How does a binder grip a surface made largely of side chains that are comfortable in water? This site on the ribonuclease P protein component from Lentisphaerota mixes glutamines and charged residues with a few nonpolar footholds, including leucine, proline and tryptophan. A nanobody has to cover the greasy parts without stranding polar groups away from a partner.

The target sequence: MVLHCRMSETRTRYRRGRNPAFGKSARLTCQKNLQLVKSQGQKRSGRLCLVLVLKTPPDQQRRVAFLISRRYALSAVLRNRARRLFREAFRQLYAQLPPLWLLMIPRQRMKHCKLPELLEELRGLLADELSRHSS

The starting nanobody: QVQLQESGGGLVQAGGSLRLSCAASGRTDGIIVMGWFRQAPGTEREFVAAILVKYGVPYYADSVKGRFTISIDKAKNTVYLQMNSLKPEDTAVYYCAATRAIRKGVTERYWGQGTQVTVSS

Numbering runs sequentially along each chain, not by an antibody scheme. All structures and outcomes here were computed, and none was checked by experiment. Each mutant was built on the baseline, the best design up to that point.

With I32Q/Y55E/V57M in place, the starting baseline was predicted to be matched as a binder. In the binder's CDR1 loop, Gln32 lay against target Gln40 as isoleucine had. In CDR2, Glu55 kept tyrosine's contact with target Lys32, while Met57 added target Cys30 and Asn33 to valine's partners. The extra reach and potential charge pairing brought no net benefit, so the baseline stayed.

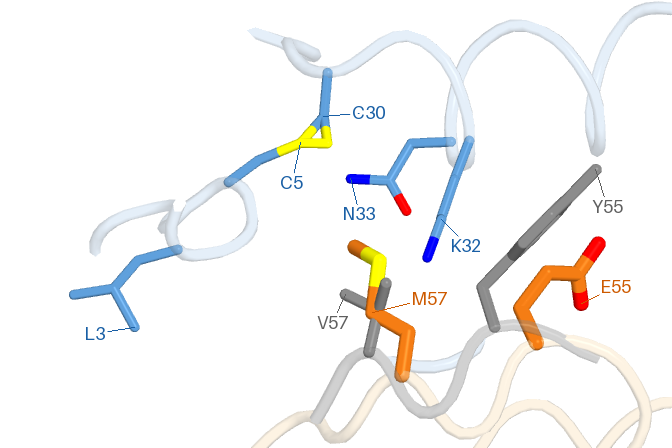
V57M and Y55E near target Cys5, Cys30, Lys32 and Asn33, with old side chains in gray, new ones in orange and target residues in blue. These views use one predicted model apiece and draw its polar contacts as dashes; the text counts only contacts that most of the models share.

Modeling suggested that, upon L52V, the binder lost affinity. This CDR2 residue still touched target Pro58, but binder Tyr59 lost target Met7, and binder Asp62 moved away from the like-charged target Glu9. The shorter valine may have filled its space less well.

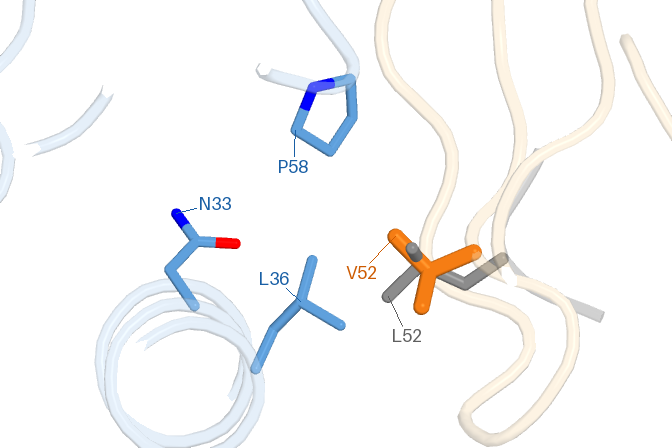
L52V beside target Asn33, Leu36 and Pro58.

The A101F/R109N change in CDR3 was computed to be neutral for binding. Phe101 rested on target Gln40, which alanine had only grazed, and position 109 remained peripheral. Binder Lys104 also met target Gly41, and binder Gly105 formed a backbone hydrogen bond with Gln40. Added contacts did not amount to an advantage, and neither replacement was kept.

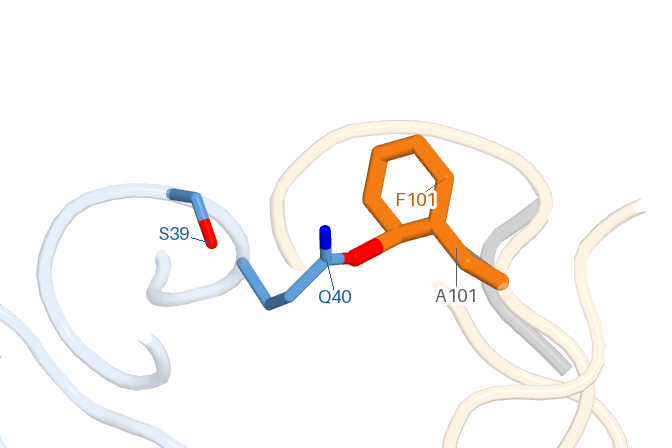
A101F beside target Ser39 and Gln40.

The Y59M/G105L mutant was expected to bind more weakly than the baseline. In CDR2, Tyr59 had hydrogen-bonded to target Asn33 and touched Met7, Pro58, Asp59 and Trp101; methionine retained only Pro58 and Trp101. Leu105 in CDR3 settled against target Gln42, and other contacts rearranged. Losing tyrosine's ring and hydroxyl was a plausible cause, though the replacements were not tested separately.

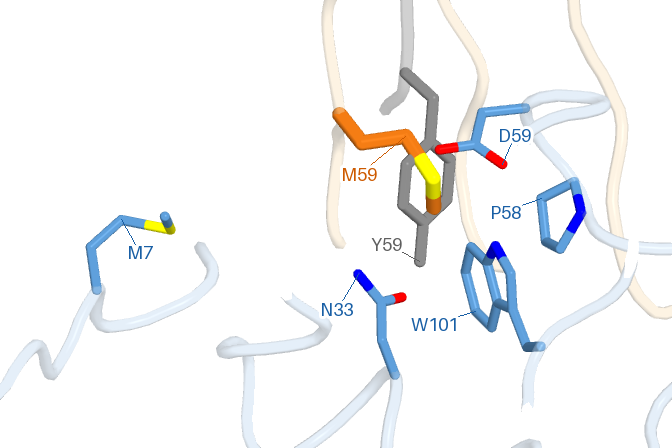
Y59M among target Met7, Asn33, Pro58, Asp59 and Trp101.

Once L52W was made, the baseline was outperformed in the predictions. Where leucine had touched target Pro58, tryptophan lay against Lys32, Gln35 and Leu36 on a target helix. Its broad ring probably covered both the leucine and the carbon stems of the polar side chains. The Met7 contact and the closeness to Glu9 disappeared just as with L52V, so those shifts could hardly explain the opposite results. This mutant became the baseline.

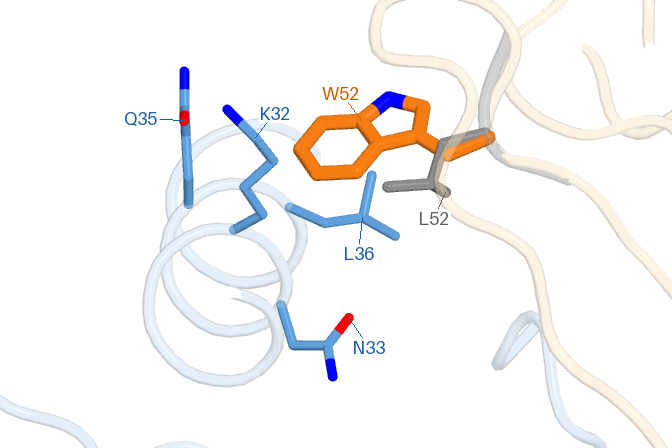
L52W with target Lys32, Asn33, Gln35 and Leu36, the old binder laid onto the new pose.

Upon Y55G/Y59Q/T107S, modeling suggested a large loss of affinity. In the baseline, binder Tyr55, Tyr59 and Thr107 had hydrogen-bonded to target Gln35, Asn33 and Thr56, respectively. The mutant could not be placed reliably on the target, leaving its contacts unknown. Stripping both aromatic rings from CDR2 may have removed too much packing surface.

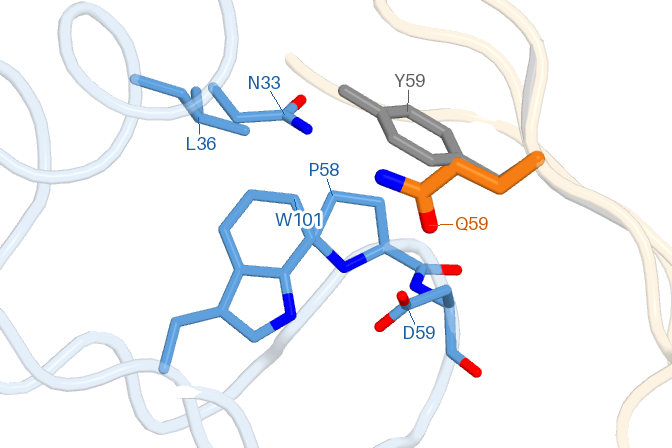
Y59Q near target Asn33, Pro58 and Trp101, the mutant laid onto the earlier design's pose.

The I32V/V33I change was predicted to help binding. These CDR1 neighbors kept their partners, with the smaller Val32 on target Gln40 and the larger Ile33 on target Pro58. Shifting a little bulk may have improved the fit, but the contacts alone did not explain the gain. Both replacements were carried forward.

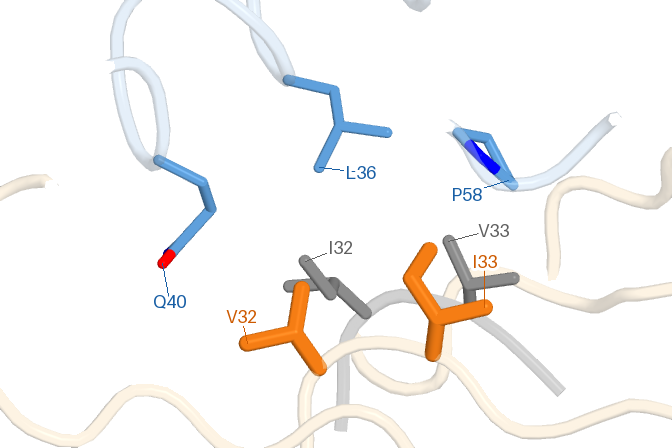
I32V and V33I beside target Leu36, Gln40 and Pro58.

The Y55H/T99V/T107S mutant was expected to bind more strongly than the baseline. Binder Tyr55 had by then no consistent partner, whereas His55 leaned on target Lys32. In CDR3, Val99 preserved the packing against target Thr56, and Ser107 preserved the hydrogen bond to it. The renewed lysine contact or the less polar residue at 99 could have contributed. All three joined the baseline.

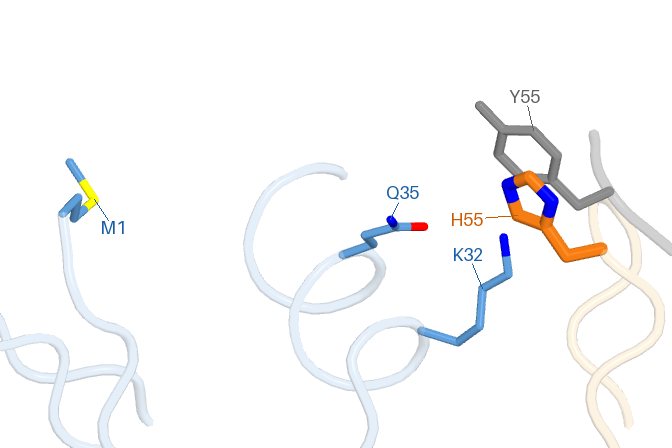
Y55H near target Met1, Lys32 and Gln35.

With V32I/V57P/A101S introduced, the baseline remained by far the better predicted binder. Ile32 and Pro57 maintained contact with target Gln40 and Lys32, respectively, and Ser101 gained a hydrogen bond to Gln40. However, binder Trp52 lost target Lys32, binder Phe47 lost target Gln60, and binder Ala50 lost target Pro58. Proline's rigid backbone may have distorted CDR2, although its effect was not isolated.

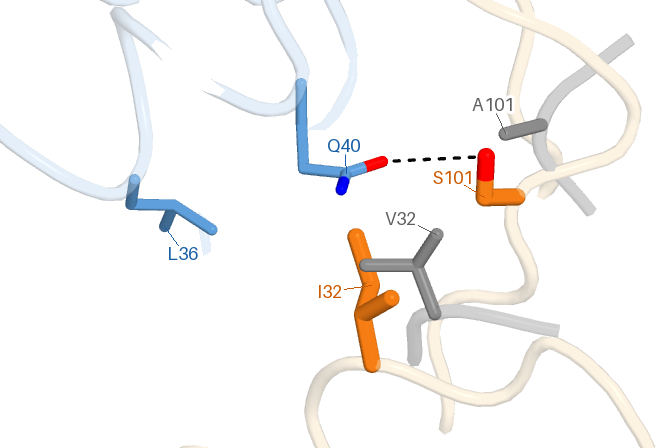
V32I and A101S beside target Leu36 and Gln40.

Modeling indicated that, after I33L/G105E, affinity fell sharply. Binder Ile33 had rested on target Pro58, while Gly105 had skimmed target Gln40, Gly41 and Gln42. No trustworthy arrangement emerged for the mutant. One possibility was that a charged side chain fitted poorly where glycine had offered flexibility and little bulk.

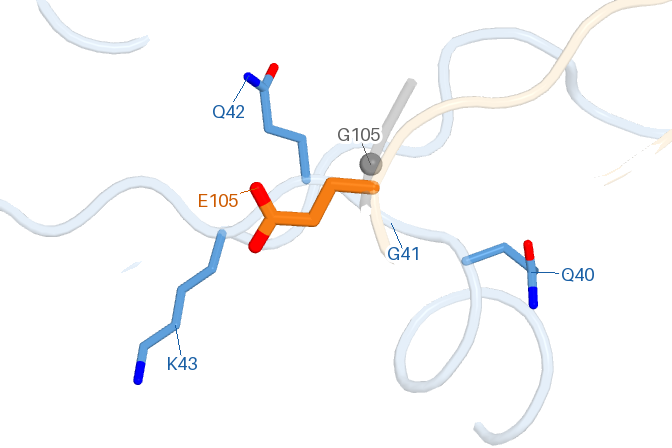
G105E near target Gln40, Gly41, Gln42 and Lys43.

The I33V/A101L change badly hurt predicted binding. It shortened the binder residue on target Pro58 and enlarged the one near target Gln40, and the model found no convincing complex. Earlier designs had tolerated both Val33 and a bulky Phe101, so size alone was no explanation.

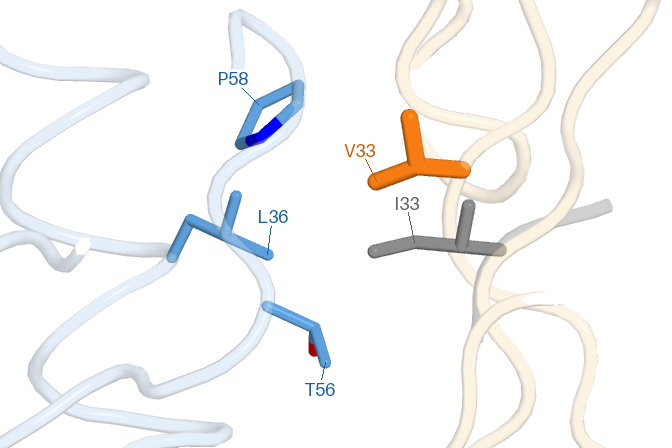
I33V beside target Leu36, Thr56 and Pro58.

The K104P mutant was expected to bind far more weakly than the baseline. In CDR3, Lys104 had only brushed target Lys38, Ser39 and Gly41, and proline made no lasting contact. So small a loss of contact pointed to an indirect cause, perhaps a loop shape that proline could not adopt.

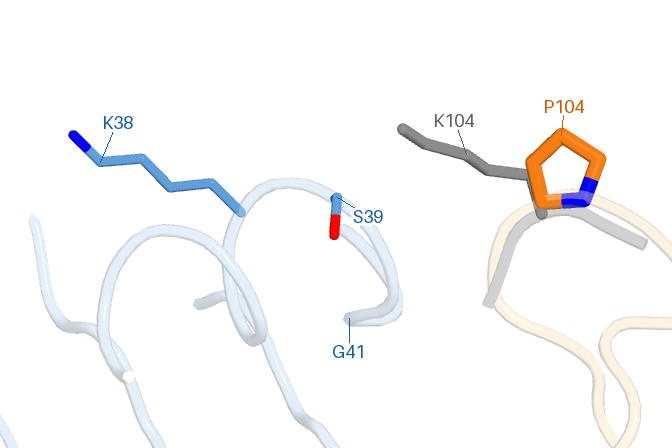
K104P near target Lys38, Ser39 and Gly41.

When V32I/I33L/S107Q went in, the baseline was surpassed in computed binding. Gln107 kept serine's hydrogen bond to target Thr56 and also bonded to the backbone of target Gln40, suggesting that the longer amide usefully bridged them. Ile32 and Leu33 stayed on target Gln40 and Pro58, though binder Ala50 lost Pro58. The trio became the baseline. Ile32 and Leu33 had each appeared in a much poorer mutant, a warning against judging a replacement by its company.

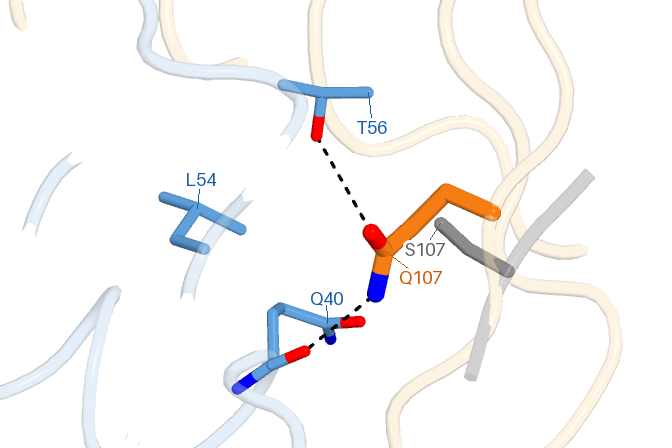
S107Q with target Gln40, Leu54 and Thr56.

Modeling suggested that I32Y/L33I/R109N cost the binder affinity. Tyr32 kept target Gln40, reached Leu36 and hydrogen-bonded to Thr56, while binder Gln107 lost its own bond to that threonine. Ile33 still met target Pro58, and position 109 stayed marginal. Tyrosine may have displaced a better partner for Thr56.

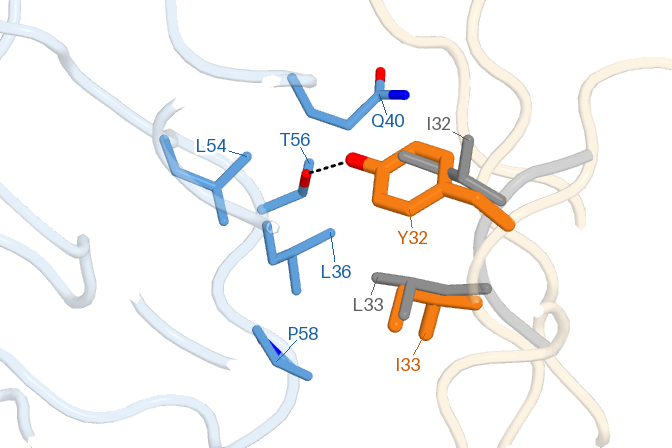
I32Y and L33I among target Leu36, Gln40, Thr56 and Pro58.

The H55D change was predicted to hurt binding. Aspartate touched target Lys32 just as histidine had, and the opposite charges did not deliver a gain. A ring may cover the lysine's stem better than a short, strongly hydrated carboxylate. The longer Glu55 had been tolerated in an earlier combination, so negative charge was not necessarily the problem.

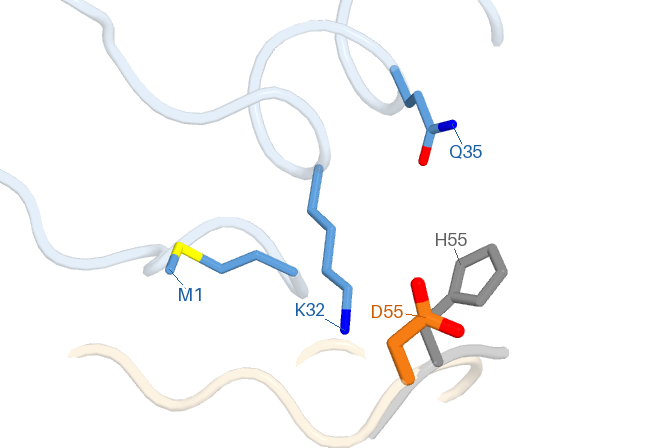
H55D near target Met1, Lys32 and Gln35.

The Y59I/Q107G/R109K mutant was expected to show weaker binding than the baseline. Ile59 still contacted target Asn33, Pro58 and Trp101 but lacked the hydrogen bond to Asn33. Gly107 held target Thr56 through its backbone while losing the link to Gln40, and Lys109 moved against Thr56. The whole binder shifted, with its Trp52 leaving target Lys32. The missing polar links may have helped set its orientation.

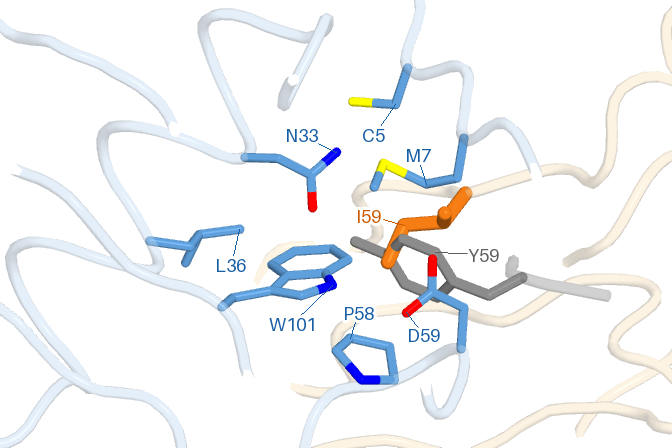
Y59I among target Asn33, Leu36, Pro58 and Trp101.

The best design overall was therefore the one produced by V32I/I33L/S107Q. It differed from the start by V33L/L52W/Y55H/T99V/T107Q and was predicted to bind far better, with a confidently modeled interface.

Its sequence: QVQLQESGGGLVQAGGSLRLSCAASGRTDGIILMGWFRQAPGTEREFVAAIWVKHGVPYYADSVKGRFTISIDKAKNTVYLQMNSLKPEDTAVYYCAAVRAIRKGVQERYWGQGTQVTVSS

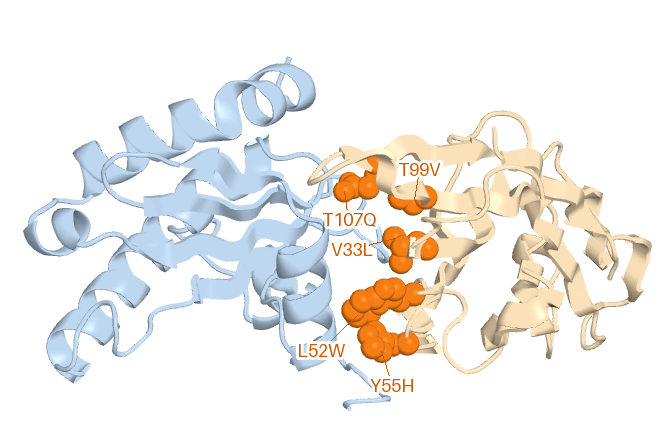
The final complex, with the target in pale blue, the binder in pale orange and side chains that differ from the start as orange spheres.

For this target, the predictions favored rings in the binder's CDR2: Trp52 across target Lys32, Gln35 and Leu36, His55 against Lys32, and Tyr59 covering Pro58 and Trp101 while hydrogen-bonding to Asn33. Trp52 was the only gain traced to a lone replacement. In combination, they also favored medium aliphatic side chains at binder positions 32 and 33 against target Gln40 and Pro58, Val99 against target Thr56, and a long polar Gln107 linking Thr56 to the Gln40 backbone. The framework's Phe37 and Phe47 completed the cover of the target loop from Pro58 to Gln60.

The predictions disfavored valine at binder position 52, aspartate at 55 and proline at 104, along with combinations that removed Tyr59, replaced Gly105 or put proline at 57. Overall, they preferred a binder that added packing and hydrogen bonds while preserving its existing polar links and leaving its loops free to fit the site.